Engineer: What surface does the binder cover?

Analyst: A patch of helices, strands and loops on the target, a type VI secretion protein from Pseudomonadota. The structures and binding effects, however plausible, are predictions rather than measurements.

Engineer: The target sequence is: MPIVDLVQRNEARRPPEDQRFLLSSFPAPDNDQPPRLVISAPALGALPPRPYLAISCESKISRLQLVLDEPAKPNKIRIQLFKDERPVSAAYQWQVLDDAGLVVDAGRGLQAISLLRNMGGGQRLRLESDYPRLHGLVFDAEGLGELIEQERQACRW

The starting minibinder, 90 residues long, is: MEYSIEERIMRLILDPGLSPEEQAEAAIDLLISEGYTESEDFYNAISLDQQNLTDEELERFRRGAEEYPDYFSLREDSEGDIYFFLNRPR

Modelled complex:
Amino acid sequence: MPIVDLVQRNEARRPPEDQRFLLSSFPAPDNDQPPRLVISAPALGALPPRPYLAISCESKISRLQLVLDEPAKPNKIRIQLFKDERPVSAAYQWQVLDDAGLVVDAGRGLQAISLLRNMGGGQRLRLESDYPRLHGLVFDAEGLGELIEQERQACRW
Amino acid sequence: MEYSIEERIMRLILDPGLSPEEQAEAAIDLLISEGYTESEDFYNAISLDQQNLTDEELERFRRGAEEYPDYFSLREDSEGDIYFFLNRPR
């Protein structure tokens, strides 16, 4: 199941007043594998359709991705992620995946984990970007560290 | 010059001066020193598609996983992307 569909299912259960990250667990296709986890939150200050920041674990592969409300034009977008105004990492080019341009991928596996391990313990995540539609997006990260810990245990990292 | 954790692991795995056991041990030691100590099986996947590997380097990863399954695994996701896993040595 594509990440766009999983985020849509996750967001369908969101309480209207709570814009914090929300974790859902979906059955794995193979009963020998752990459930697929998705943690997502909308960009603050927007009504649907709006961008989402998504963390997922599928088949022991962690991912950090933006799910967009409309296709991106470039194939790569320079992004720097901030937690409470401190950098989580240096700026680098996230890749726009070939799924109608709706997914901007920070990385998979160890690349994603390098960001995820530093994303908890804060109140806000903010993007800086060379792509104006993404520049300045903010996410309510209260409680995100506890959800990342659940993803860490499920993805074994 | 500072390499990412995944680049540092890749350099260890491609080092022809190390045995597969030495490569795995060095990579695990590196992960532990960087604070990746939580996984019982060290499922810290590296996306080979994003590592700018030559065809020969990619083939070495494939053969390493085939010949030394106690130390290395390859997995392909539903999108066709290839990931390299470090298994716990014995």

Each round is compared with the parent, the best design so far. Is the E38L+Y43E variant predicted to bind the target more strongly?

Analyst: No, it is predicted to bind more weakly. Both substitutions lie in a binder loop. Neither the starting design nor the variant can be placed reliably on the target, so no contacts explain the loss.

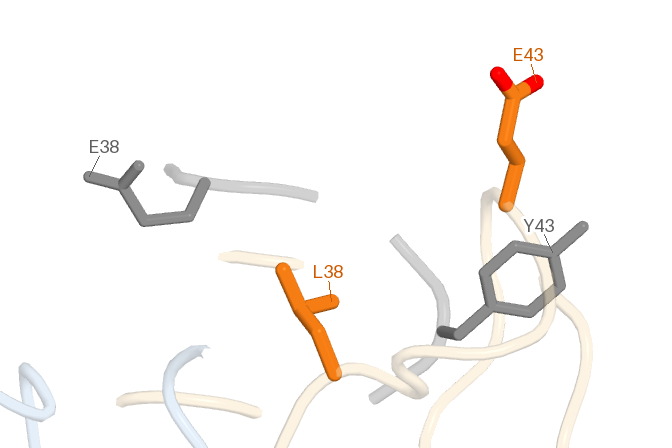
E38L+Y43E, with old side chains gray and new ones orange; target residues, blue in these close-ups, are too distant to appear here. Dashes in these pictures mark polar contacts in a single prediction; a bond that most other predictions lack is treated as absent in the text.

Engineer: Does I9V+Y36D+F85M improve recognition of the target?

Analyst: No, predicted recognition worsens. The binder's first helix loses a methyl group, and a loop and its second strand each lose an aromatic ring. With the binding mode still uncertain, the cause is unclear.

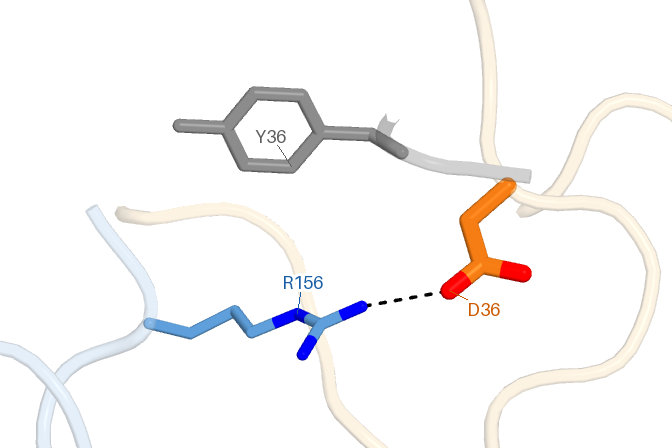
Y36D, with target Arg156.

Engineer: Good or bad for binding: Y43P+Q51E+F85W?

Analyst: Bad, by prediction. The binder gains a proline and an acid at loop positions and a larger ring on its second strand, but still finds no definite placement.

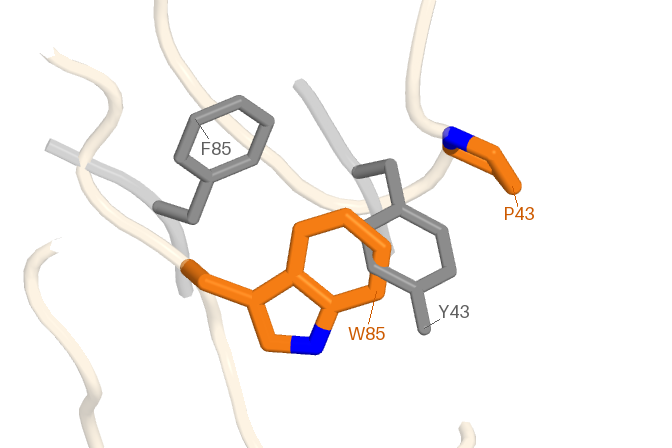
Y43P+F85W, with no target residue close enough to draw.

Engineer: Is Y43F+A45I+Y83R expected to bind more strongly?

Analyst: No, weaker binding is expected. The binder loop becomes more hydrophobic and the second strand gains a positive charge, with no dependable interface to interpret.

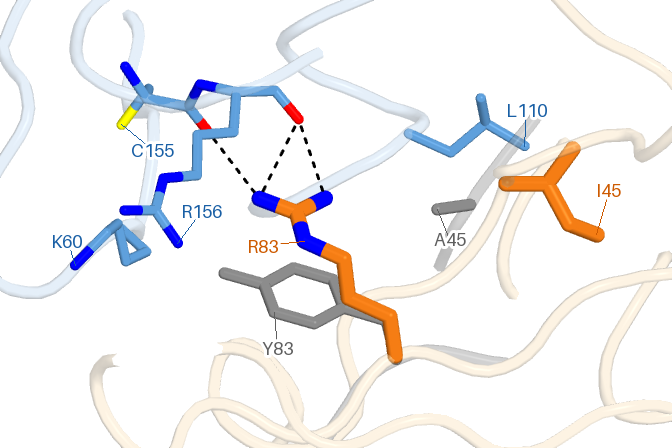
A45I+Y83R, with target Lys60, Leu110, Cys155 and Arg156.

Engineer: Does E34Y+E40D confer better recognition?

Analyst: No, computed recognition worsens. A ring replaces an acid in the binder's second helix, and a loop acid shortens. Contacts remain unresolved, and the starting design is still the parent.

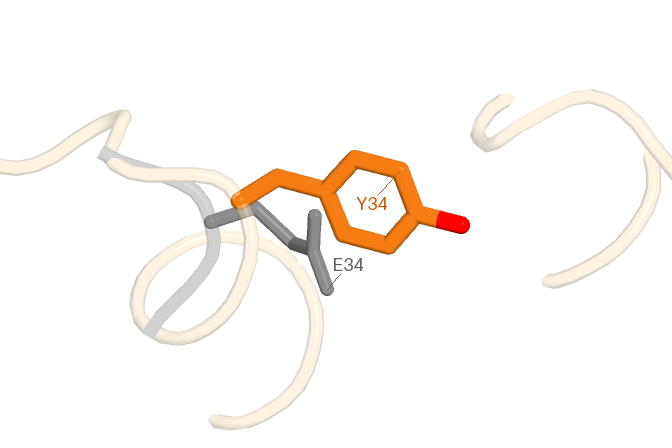
E34Y, with no target residue in range.

Engineer: Is P16E+S47I+R60Q good or bad for binding?

Analyst: Good, with a large predicted gain, and it becomes the parent. The binder now has a defined placement, with its loop residue Ile47 against target Arg108. Isoleucine plausibly covers arginine's hydrocarbon stem better than a small, polar serine can. Binder Glu16, in a loop, and Gln60, in the third helix, make no lasting target contact, though this round cannot apportion the credit.

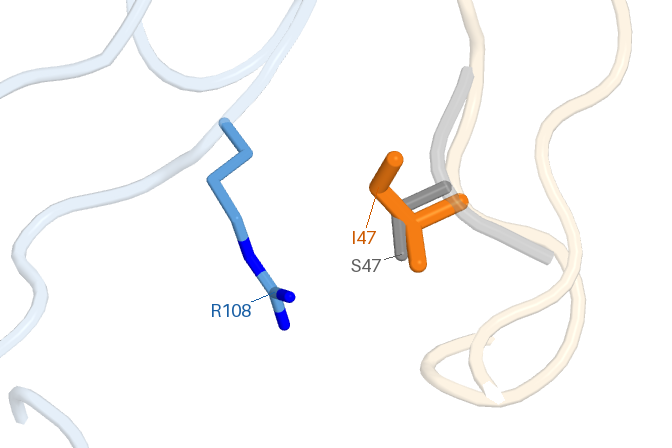
S47I, with target Arg108.

Engineer: Is Y43D+E79R predicted to bind more tightly?

Analyst: No, predicted binding is far weaker. In the parent, binder Tyr43 rests against target Lys60 and Arg156 and hydrogen-bonds to the latter, partly backbone to backbone. Binder Glu79, in another loop, sits near the like-charged target Asp99, so arginine might seem helpful there. Yet the variant loses its defined placement, perhaps for want of the tyrosine ring, although either substitution could be responsible.

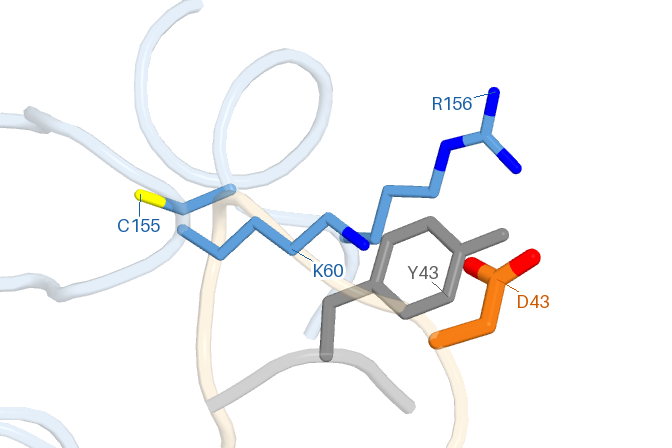
Y43D, with target Lys60, Cys155 and Arg156.

Engineer: Does E38D+A45P improve recognition?

Analyst: Yes, predicted recognition improves, and both loop substitutions carry forward. Binder Asp38 keeps the salt bridge that glutamate makes to target Arg152. Binder Pro45 retains alanine's backbone hydrogen bond with target Leu110 and adds packing against target Ile61 and Gly109, while binder Asn44 loses its contact with Ile61. Proline may fill space and stiffen the loop, but its effect is not isolated.

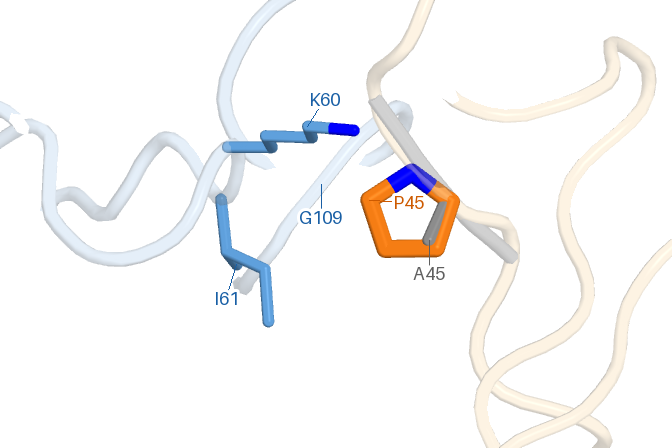
A45P, with target Lys60, Ile61 and Gly109.

Engineer: Good or bad for binding: F42G+Y43E?

Analyst: Bad, by a wide predicted margin. In the parent's loop, Phe42 lies against target Ile113 and Trp157, while Tyr43 leans on target Arg156 and shares a backbone hydrogen bond with it. Without these rings the binder has no reliable placement, suggesting that it depends on aromatic packing here.

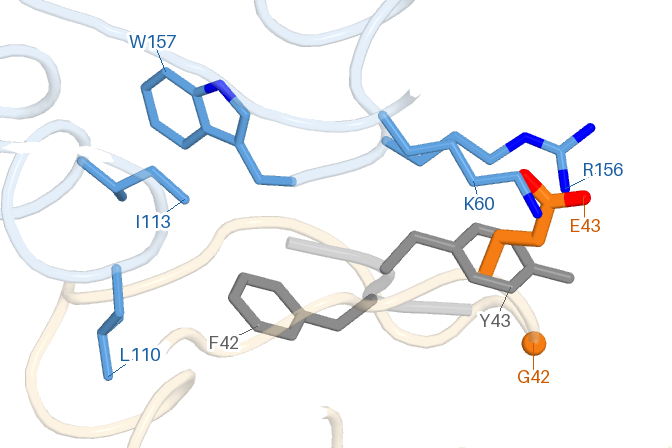
F42G+Y43E, with target Lys60, Ile113, Arg156 and Trp157.

Engineer: Is the I47D variant expected to bind more strongly?

Analyst: No, it is expected to bind far more weakly. Binder Ile47 packs against target Arg108, whereas aspartate only grazes it. Binder Asp77 gains a salt bridge to that arginine and binder Tyr83 gains packing against it, but these do not compensate. Position 47 appears to need a nonpolar side chain despite the neighboring positive charge.

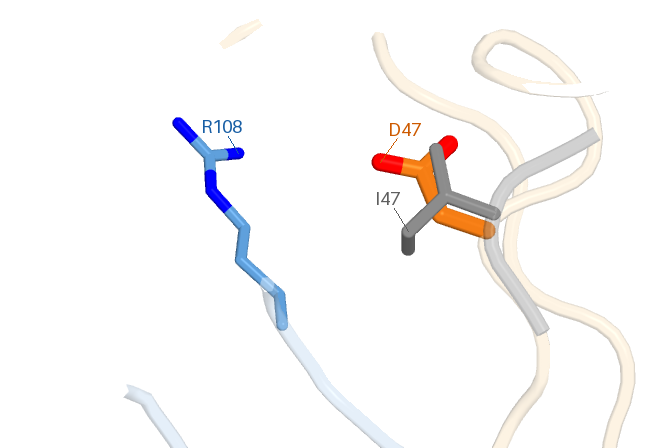
I47D, with target Arg108.

Engineer: Does N44K confer improved recognition?

Analyst: No, modelled recognition worsens sharply. In the binder loop, Asn44 hydrogen-bonds to the backbone of target Ser62 and Cys155 and to the Ser62 side chain, while nestling against target Gly109 and Ile113. Lysine leaves the binding mode unresolved. Its long, charged side chain probably cannot replace a compact amide that both donates and accepts hydrogen bonds.

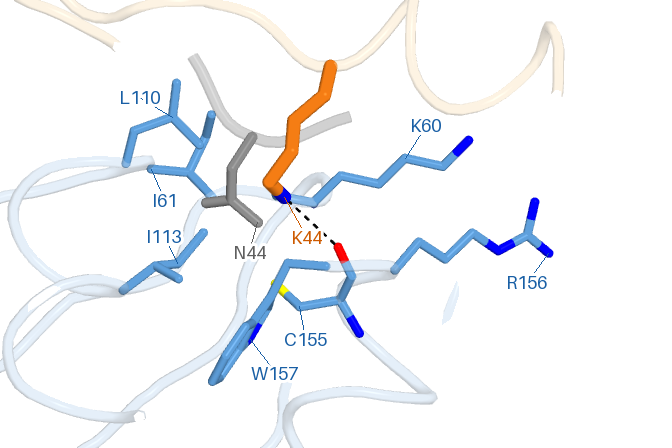
N44K, with target Lys60, Ile61, Ile113 and Cys155.

Engineer: Is I9V+G64S good or bad for binding?

Analyst: Good, by prediction, and this becomes the parent. Binder residue 9, in the first helix, only brushes target Leu110 as either isoleucine or valine. Binder residue 64, in the third helix, has no consistent target contact before or after. The contacts do not explain the gain.

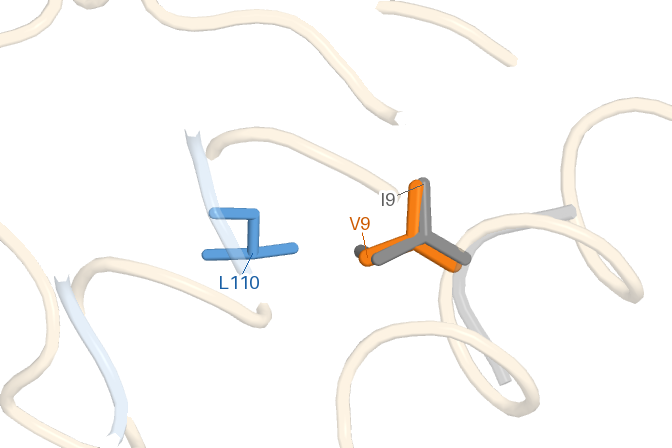
I9V, with target Leu110.

Engineer: Is F42G alone predicted to strengthen binding?

Analyst: No, it is predicted to weaken binding greatly. The packing of binder Phe42 against target Ile113 and Trp157 goes, along with any reliable placement, even with binder Tyr43 retained. Glycine probably leaves that hydrophobic patch uncovered and may also loosen the loop.

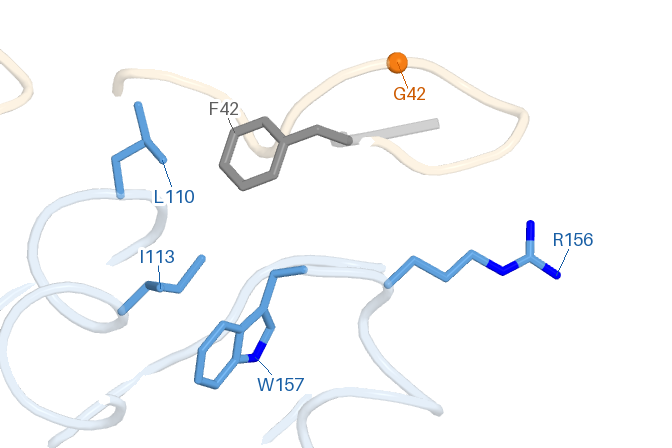
F42G, with target Leu110, Ile113, Arg156 and Trp157.

Engineer: Does T37I+R75H improve recognition?

Analyst: No, predicted recognition worsens. Binder loop residue 37 lies against target Trp157 as either threonine or isoleucine. On the binder's first strand, Arg75 skims target Ile61, while histidine makes no persistent contact. Binder Phe85 also loses its packing against Ile61. Poorer coverage of that residue may be the cost, but neither substitution can be blamed alone.

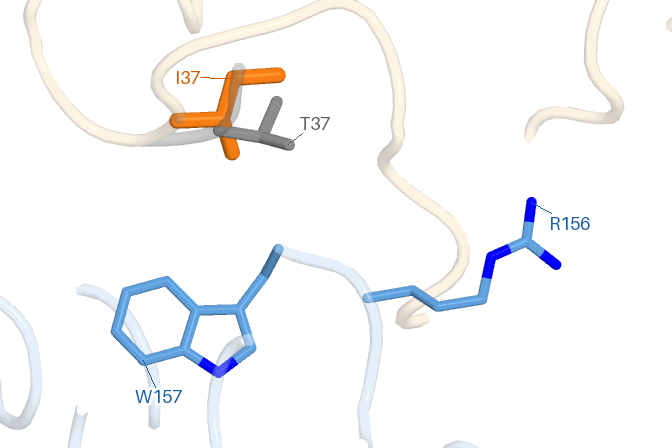
T37I, with target Arg156 and Trp157.

Engineer: Good or bad for binding: N44A+D81E?

Analyst: Bad, with a large predicted loss. This parent's Asn44 hydrogen-bonds to the backbone of target Lys60, Ser62 and Cys155 and fits against target Ile61, Gly109 and Ile113. Alanine merely grazes target Leu110 and Ile113. Binder Tyr43 gains a backbone hydrogen bond with target Arg156, but binder Thr37, Asp38 and Phe42 lose their respective contacts with target Trp157, Arg152 and Ile113. Binder residue 81, on the second strand, keeps its salt bridge to target Arg108. Together with N44K, that points to the missing asparagine as the likelier cause.

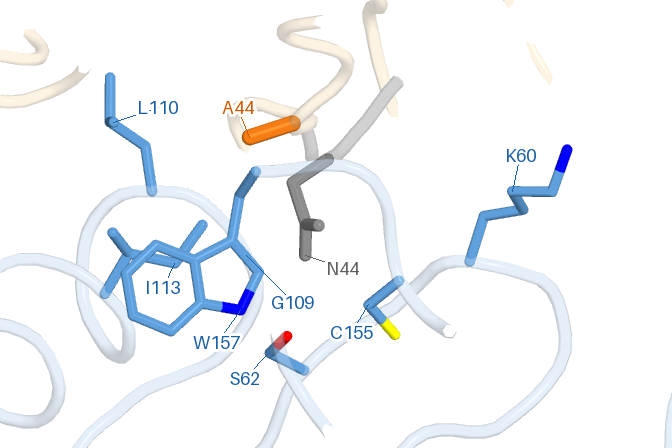
N44A, with target Lys60, Ser62, Gly109, Leu110, Ile113 and Cys155.

Engineer: Is the I32L variant predicted to bind more strongly?

Analyst: Yes, stronger binding is predicted, and the substitution is kept. Neither isoleucine nor leucine at this site in the binder's second helix stays in contact with the target. The only new contact puts binder Glu79 near the like-charged target Asp99, which does not account for an improvement.

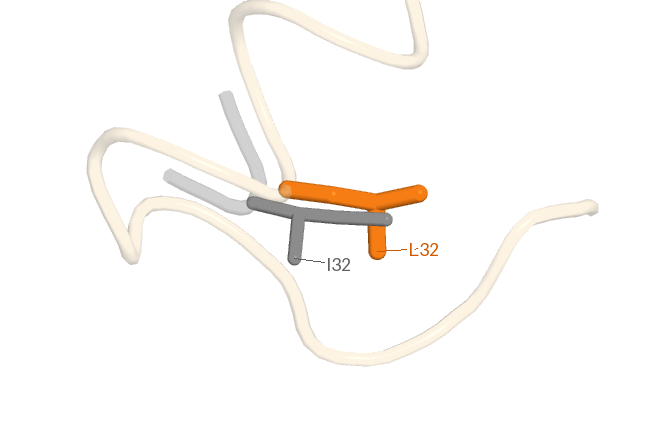
I32L, with no target residue near enough to show.

Engineer: Which design is best overall?

Analyst: The one carrying I9V+P16E+I32L+E38D+A45P+S47I+R60Q+G64S. It is predicted to bind far better than the start, with a confidently modelled interface.

Its sequence is: MEYSIEERVMRLILDEGLSPEEQAEAAIDLLLSEGYTDSEDFYNPIILDQQNLTDEELEQFRRSAEEYPDYFSLREDSEGDIYFFLNRPR

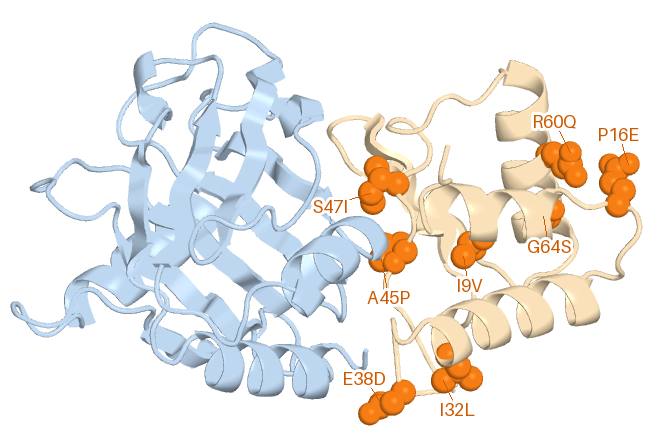
The whole final complex, with the target pale blue, the binder pale orange and side chains that differ from the start as orange spheres.

Engineer: What does this target want from a binder?

Analyst: The predictions favor a binder loop that combines hydrophobic packing with hydrogen bonds to the target's backbone. Single substitutions make the clearest case for an aromatic Phe42 against target Ile113 and Trp157, a compact amide at Asn44 reaching the backbone of target Lys60, Ser62 and Cys155, and a nonpolar Ile47 against target Arg108. Binder Tyr43, on target Lys60 and Arg156, and binder Pro45, on target Ile61 and Gly109, also look favorable, though they change only alongside other positions.

Around that core, binder Ile5, Leu31, Tyr36 and Ile46 cover target Leu110, and the rings of binder Tyr83 and Phe85 cover target Ile61. Binder Asp38, Asp41 and Asp81 form salt bridges with target Arg152, Arg156 and Arg108, respectively, although their individual contributions are unknown.

In the binder, the predictions disfavor glycine at 42, lysine and probably alanine at 44, aspartate at 47 and, less certainly, an acid at 43. Although this surface is rich in arginine, they favor keeping the loop's packing side chains over trading them for complementary charges.